Mutating a nanobody against a GpW family protein

The target is a GpW family protein from Bacillota: MSRLTDLQARLSQYTTCEKAILDGAQDYSIGSRRLTRANLKDISDMIRYLEREIAIETSRQSGGGRNRSYGIIPRDF

The starting nanobody is: QVQLQESGGGLVQAGESLRLSCAASGGTFSLQVMGWFRQAPGKEREFVASIVLRYGKTYAMDFVKGRFTISRDNSKNTLYLQMNSLKPEDTAVYYCAAALYFRGGRGEPDYDYWGQGTQVTVSS

Structure prediction before any mutation:
Amino acid sequence: MSRLTDLQARLSQYTTCEKAILDGAQDYSIGSRRLTRANLKDISDMIRYLEREIAIETSRQSGGGRNRSYGIIPRDF
Amino acid sequence: QVQLQESGGGLVQAGESLRLSCAASGGTFSLQVMGWFRQAPGKEREFVASIVLRYGKTYAMDFVKGRFTISRDNSKNTLYLQMNSLKPEDTAVYYCAAALYFRGGRGEPDYDYWGQGTQVTVSS
Repeated sequence: MSRLTDLQARLSQYTTCEKAILDGAQDYSIGSRRLTRANLKDISDMIRYLEREIAIETSRQSGGGRNRSYGIIPRDF
Repeated sequence: QVQLQESGGGLVQAGESLRLSCAASGGTFSLQVMGWFRQAPGKEREFVASIVLRYGKTYAMDFVKGRFTISRDNSKNTLYLQMNSLKPEDTAVYYCAAALYFRGGRGEPDYDYWGQGTQVTVSS
């Protein structure tokens, strides 16, 4: 899969997770990790990181310049 | 810096409607939640309604359900509060607020940015 496709798939996982928890789910699993309401800040940070990386990759593929990420890169759970 | 500016307040009769607007500017792309609060004279500021910007999920207090509707425009830079069937007890300064993160309860005082408020006065 291309980097853009991989980033989009990860974004879909995390947004589905965030929406499920906001809709009342007690937890949601991504890979081997179980995420809960206690993880909402970290989930939001990952979503923001992925959105920025997608924007950078989209710009790079259309011939645009590379932008720096924000200073904190969240870890996958 | 996110800046929020409310408008649309005024004097109305009981039973009438008003639509409040909140224009957001600055680094708004990072906002997760926007909402409305109100503060009546001599009372603490209280949560009215909020919207999760990515998903459009809304929360509203029971005292306004069926009468007030929170929404936003397609640009995501303007938040609205449609207030129908207004009552004198709705008289307050209405504040727009925004947060970088959804942090637990809907009415938690954890919003990062606040507007200056717009006065709504409902006469009997």

The site is helical, formed by target residues between T15 and D23 and between R37 and E51. The nanobody's CDR2 meets the first stretch and target E51. CDR1 reaches target E18 and R48, while CDR3 lays Y101 along the second stretch and F102 against target L22. Numbering is sequential along each chain and follows no antibody scheme. Nothing here is measured: the structures are predictions, and every binding outcome is inferred from them.

The starting nanobody is the initial working design, and the first mutation is S30→Y in CDR1, where the serine's backbone hydrogen-bonds to target R48. Computed binding goes down. No reliable pose emerges to show why, and the serine stays.

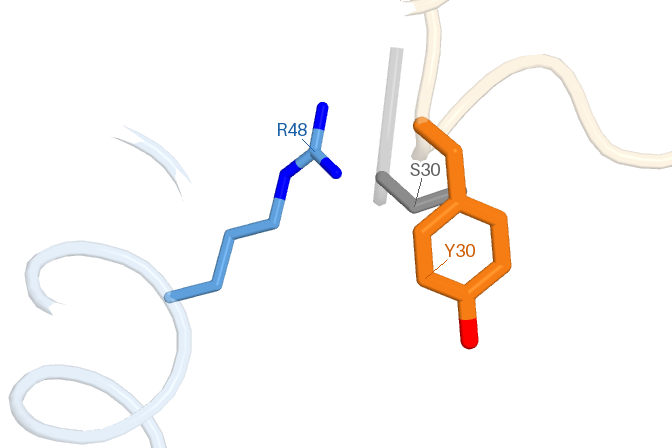
S30→Y beside target R48, with the old side chain gray, the new one orange and target residues blue. Each close-up shows one of several predicted models, with close polar atoms joined by dashes; the text follows the consensus of the predictions, so the two can differ.

Y55→W enlarges a CDR2 tyrosine that rests against target E18, K19 and L22 and hydrogen-bonds to E18 and the T15 backbone. This design is expected to be a weaker binder. Its placement is uncertain, but tryptophan lacks the hydroxyl and may fit the surface less neatly.

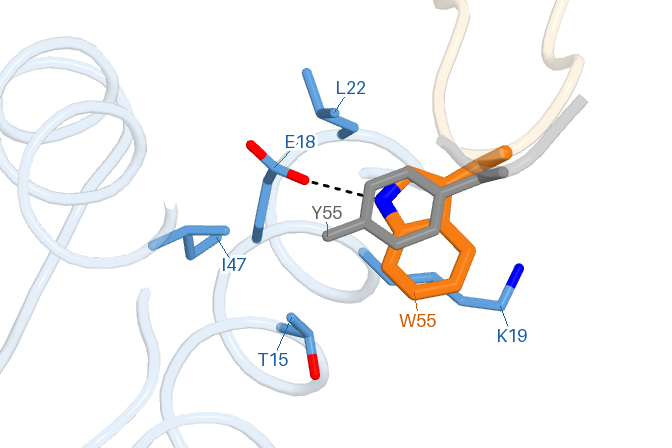
Y55→W among target T15, E18, K19, L22 and I47.

K57→L/G104→D replaces a CDR2 lysine salt-bridged to target D23 and a CDR3 glycine that grazes target R37. Computed binding goes up sharply, and this becomes the working design. L57 lies against target K19, L22 and D23, while D104 finds no lasting partner. Binder Y55 gains packing against target T15, and Y101 loses its packing against target D45. Leucine plausibly buries nonpolar surface worth more than an exposed salt bridge, though the two mutations' contributions cannot be separated.

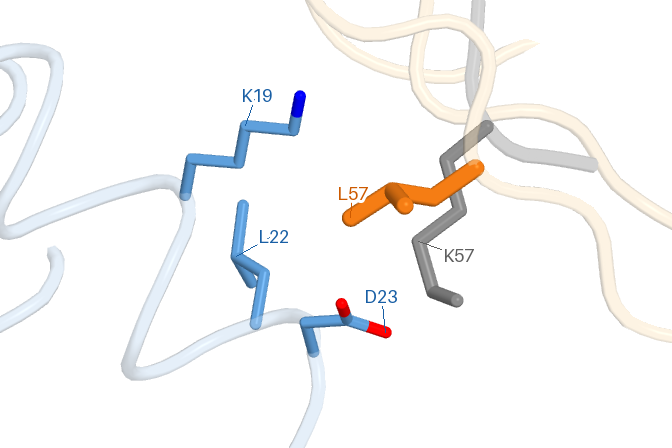
K57→L with target K19, L22 and D23.

R54→K/Y55→I changes that same CDR2 tyrosine and its neighbor, an arginine that forms salt bridges with target E18 and E51. By the model, the design is far less likely to bind, and it has no dependable pose. Lysine keeps the charge but lacks arginine's broad hydrogen-bonding head, and isoleucine has neither ring nor hydroxyl. Either loss could be responsible.

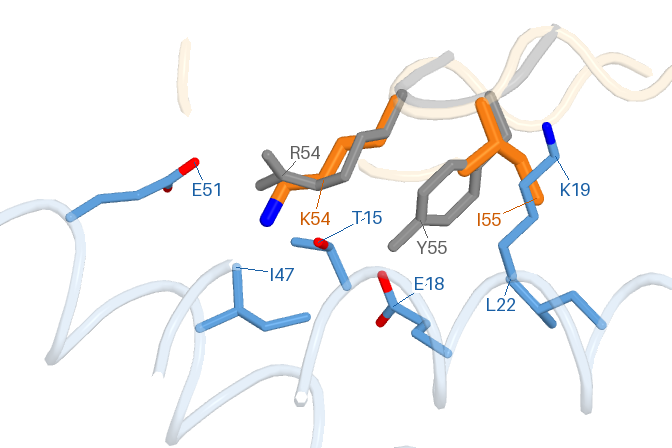
R54→K/Y55→I laid onto the earlier pose, near target T15, E18, K19, L22 and E51.

In Q32→D/R54→D, aspartates replace the bridging arginine and a CDR1 glutamine that here hydrogen-bonds to target S44. Computed binding falls steeply. The complex is poorly defined, and repulsion from target E18 and E51 is a likely cause.

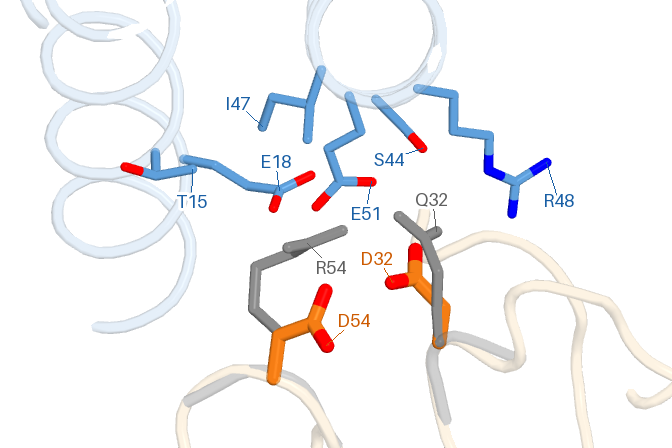
Q32→D/R54→D laid onto the earlier pose, near target E18, S44, R48 and E51.

L57→K/F102→W alters two binder residues that share target L22: the leucine also touches target K19 and D23, and the phenylalanine target L40. A much weaker binder is expected, with no clear docking position. Restoring lysine may undo useful packing, tryptophan may be too large, or both.

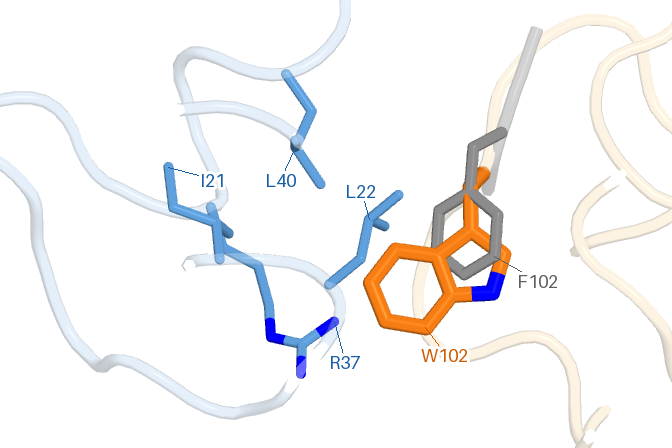
F102→W with target I21, L22, R37 and L40.

L57→Y/L100→G changes the same CDR2 leucine along with a CDR3 leucine whose backbone hydrogen-bonds to target R48. The model makes this design less likely to bind. Both new residues keep the old contacts, but the pose shifts. Binder F102 takes over target K41 and S44 from Y101, Y55 loses packing against target T15, and D104 nears the like-charged target D42. A bulkier ring or a looser loop could drive the shift.

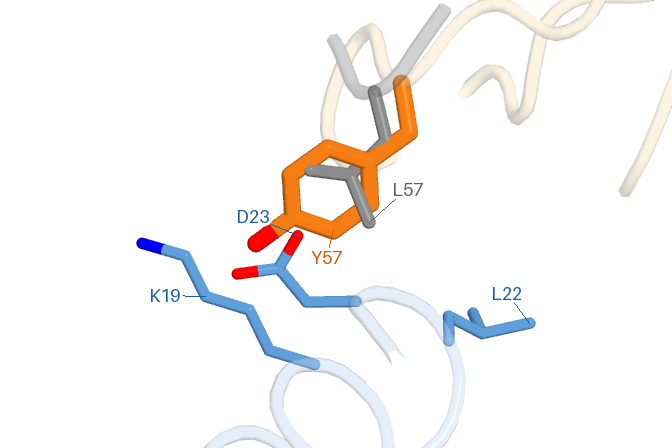
L57→Y beside target K19, L22 and D23.

R54→V changes only the arginine spanning target E18 and E51. Computed binding goes far down, and the model cannot place the nanobody with confidence. Valine is short and uncharged, so losing the salt bridges is the natural explanation.

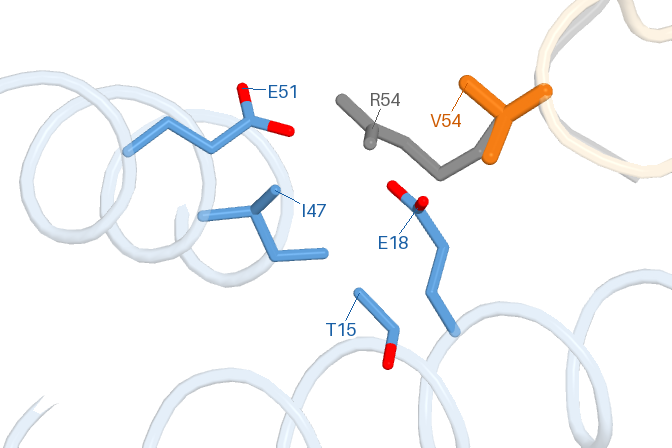
R54→V laid onto the earlier pose, near target T15, E18, I47 and E51.

R54→Q/L57→G replaces that arginine and the leucine covering target K19, L22 and D23. The result is expected to be a far weaker binder. No convincing complex forms, probably because glutamine offers the glutamates no charge and glycine has no side chain to pack.

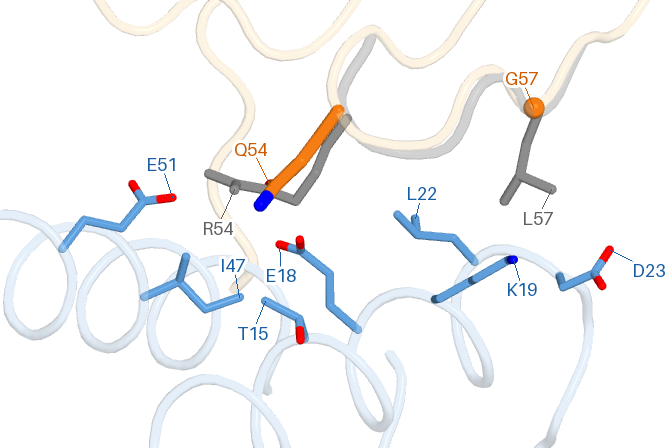
R54→Q/L57→G laid onto the earlier pose, near target E18, K19, L22, D23 and E51.

T28→Y alters a CDR1 threonine with no consistent target contact. Computed binding goes up, and the mutation joins the working design. The tyrosine has no regular partner either, so the contacts do not explain the gain.

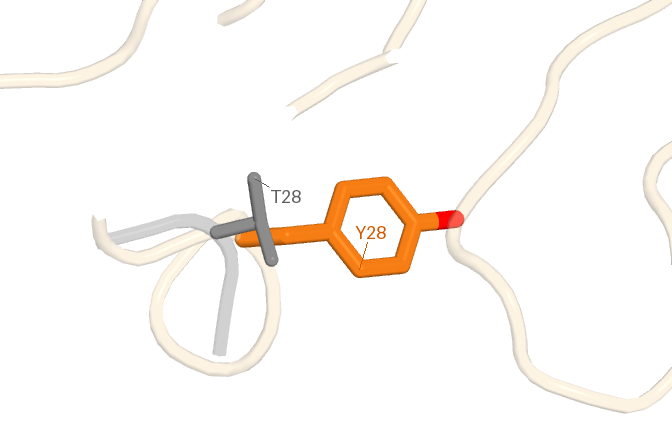
T28→Y, with no target residue close enough to draw.

Q32→R/R103→Y replaces the glutamine, now hydrogen-bonded to target E18, and a CDR3 arginine without a stable contact. This design is less likely to bind, by the model. R32 forms a salt bridge with target E18 and a hydrogen bond with S44, and Y103 settles against target L22 and L40. However, binder S30 and L100 lose their backbone bonds to target R48, and Y101 leaves target K41. Those losses may outweigh the additions.

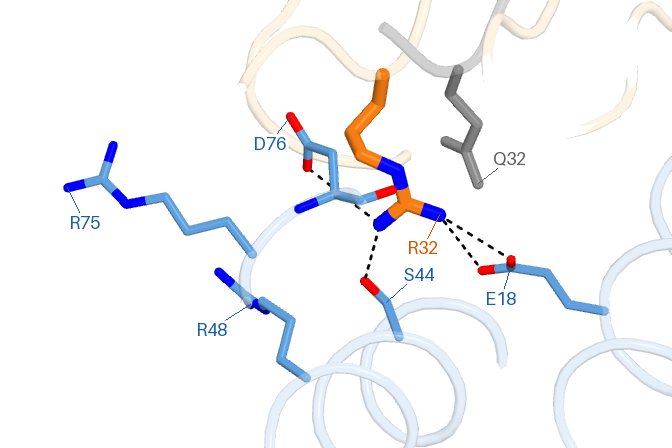
Q32→R with target E18, S44, R48, R75 and D76.

R106→D reverses the charge of a CDR3 residue that only brushes target R37. It is expected to give a stronger binder and is carried forward. D106 makes a backbone hydrogen bond to target R37, and binder Q32, F102 and D104 gain packing against target R48, S44 and K41, respectively. Q32 gives up its bond to target E18, and Y101 its contact with target K41. Removing a positive charge near R37 probably lets the loop settle closer.

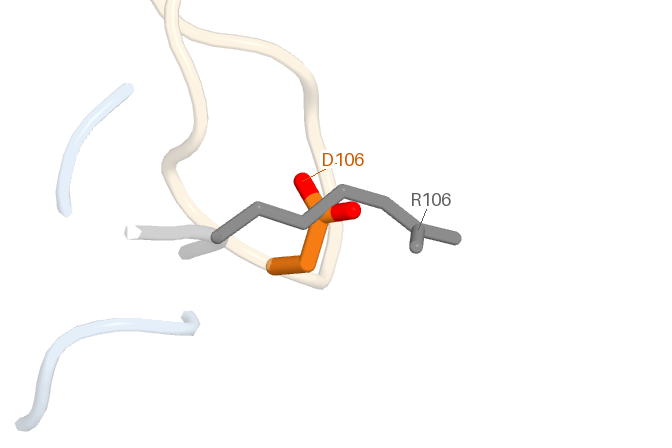
R106→D with the old binder laid onto the new pose and no target residue close enough to draw.

L57→H puts a polar ring where leucine meets target K19, L22 and D23. Computed binding drops markedly. Histidine keeps those contacts and adds a hydrogen bond to D23, but binder Q32 comes off target R48, and binder E108 loses a salt bridge to target R37. The patch may prefer a nonpolar side chain, although the local contacts hardly explain so large a drop.

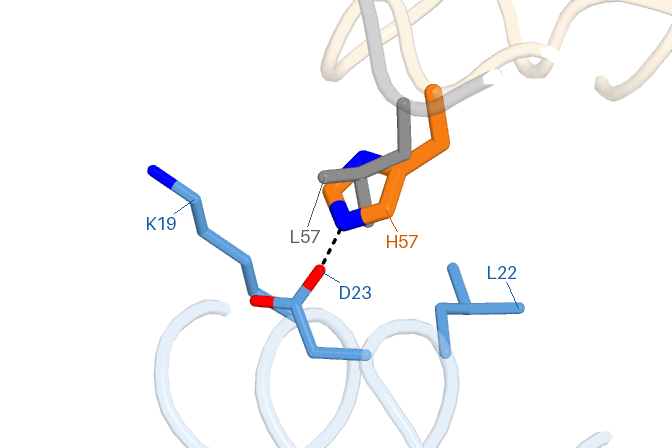
L57→H beside target K19, L22 and D23.

Y55→E/D104→Y replaces the tyrosine bonded to target T15 and E18 and the aspartate lying against target K41, close to D42. The model finds binding much less likely and gives no trustworthy pose. A carboxylate beside target E18 is the obvious suspect, but Y104 may contribute.

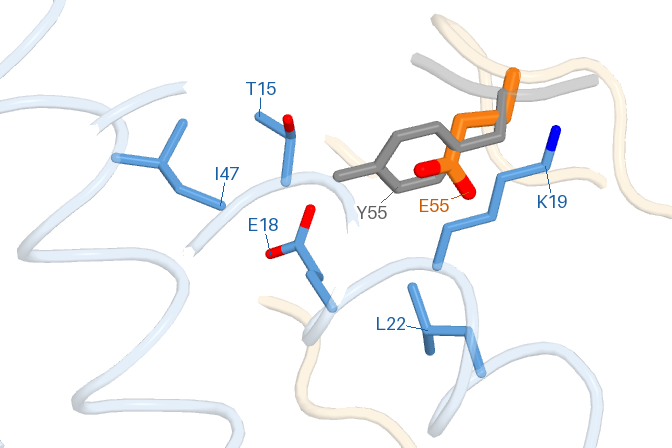
Y55→E laid onto the earlier pose, near target T15, E18, K19 and L22.

F102→Y adds a hydroxyl to the CDR3 ring seated against target L22, L40 and S44. A weaker binder is expected. The ring keeps L22 and L40 but trades S44 for target E18. Nearby contacts rearrange: binder Y101 regains target K41, Q32 moves from target R48 to S44, and G107 loses its backbone bond to target R37. The hydroxyl may suit this largely nonpolar spot poorly.

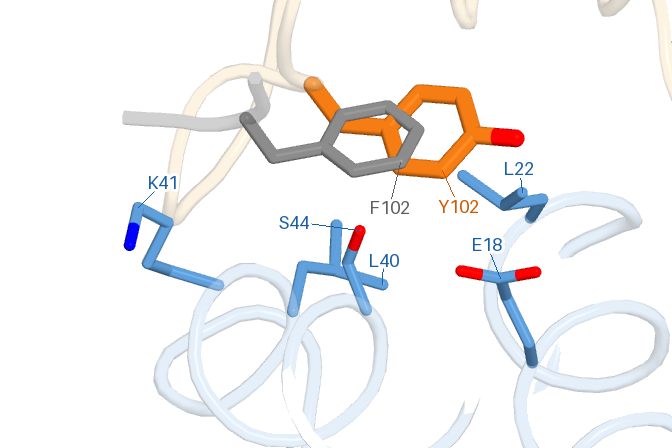
F102→Y among target E18, L22, L40, K41 and S44.

Y55→K puts a positive charge in place of the ring that contacts target T15, E18, K19 and L22. Computed binding goes down heavily, and the pose is unresolved. A possible pairing with E18 apparently cannot replace tyrosine's packing and hydrogen bonds.

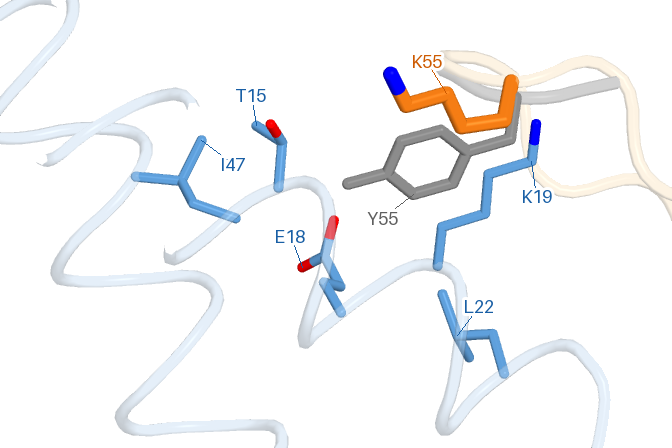
Y55→K laid onto the earlier pose, near target T15, E18, K19 and L22.

L57→Y, now on its own, replaces the leucine over target K19, L22 and D23. By the model, binding is less likely. Tyrosine keeps K19 and L22 but not D23. Binder Q32 picks up target S44 and F102 target K41, while Y55 loses its bond to the target T15 backbone, suggesting that the larger ring unsettles CDR2.

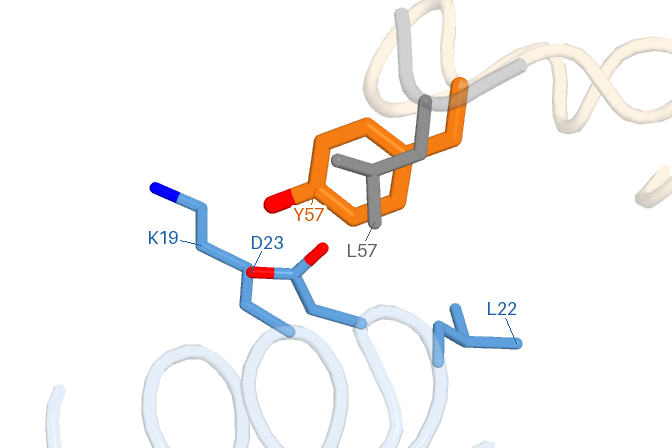
L57→Y with target K19, L22 and D23.

R54→V returns in the current working design, where the arginine still bridges target E18 and E51. Again a much weaker binder is expected, with no settled pose. The gains elsewhere seem unable to compensate for those salt bridges.

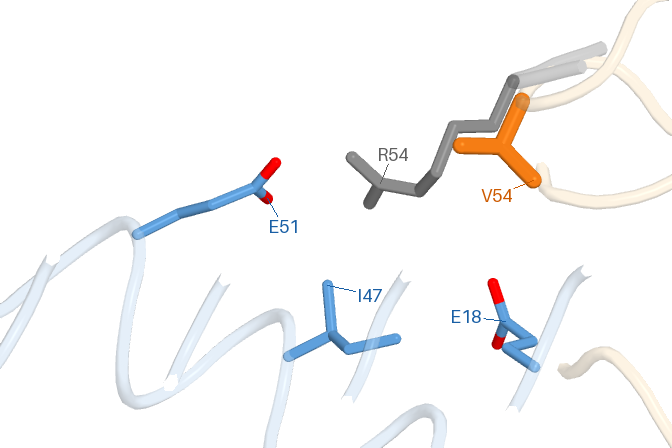
R54→V laid onto the earlier pose, near target E18, I47 and E51.

D104→N neutralizes the aspartate that touches target K41 and sits near D42. Computed binding is essentially unchanged, and the working design keeps D104. Asparagine holds the K41 contact without the like-charge pairing, but binder G107 loses its backbone bond to target R37, so the effects may cancel.

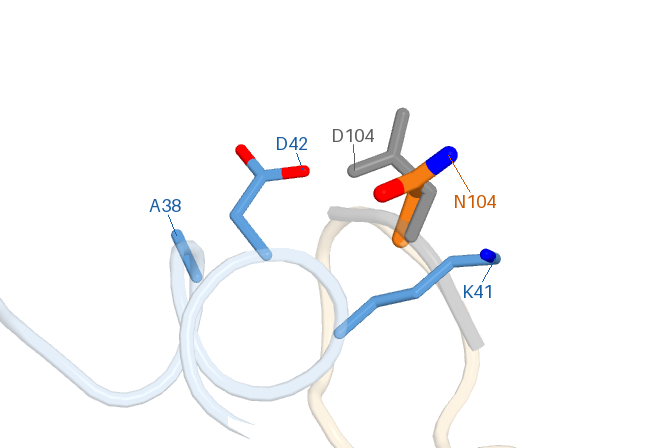
D104→N with target A38, K41 and D42.

The best design overall carries T28→Y/K57→L/G104→D/R106→D. It has a confidently predicted interface and is expected to be a far stronger binder than the starting nanobody.

Its sequence is: QVQLQESGGGLVQAGESLRLSCAASGGYFSLQVMGWFRQAPGKEREFVASIVLRYGLTYAMDFVKGRFTISRDNSKNTLYLQMNSLKPEDTAVYYCAAALYFRDGDGEPDYDYWGQGTQVTVSS

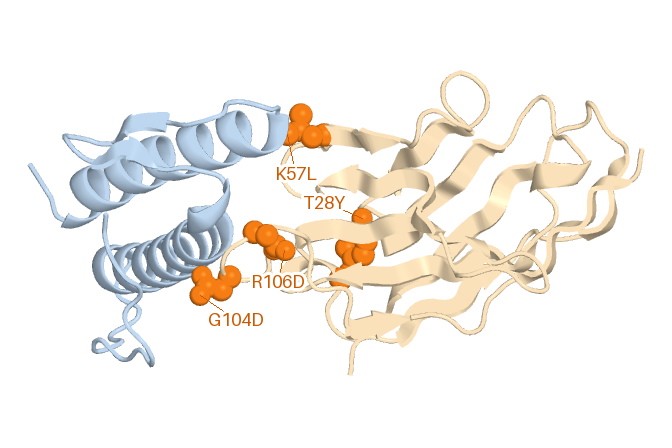
The final complex, with the target pale blue, the binder pale orange and side chains that differ from the start as orange spheres.

Against this target, the predictions favor an interface anchored by CDR2: arginine at 54 to bridge target E18 and E51, tyrosine at 55 to combine packing with hydrogen bonds to target T15 and E18, and leucine at 57 over target K19, L22 and D23. In CDR3 they favor phenylalanine at 102 against target L22 and L40, and aspartate over arginine at 106, where the loop holds target R37 through backbone bonds and binder E108. The backbone bonds from binder 30 and 100 to target R48 appear worth preserving. Position 104 accepts aspartate or asparagine, and tyrosine at 28 helps for no visible reason. The predictions argue against replacing R54 or Y55, putting histidine or tyrosine at 57, enlarging F102, or adding new contacts at the expense of those to target R48.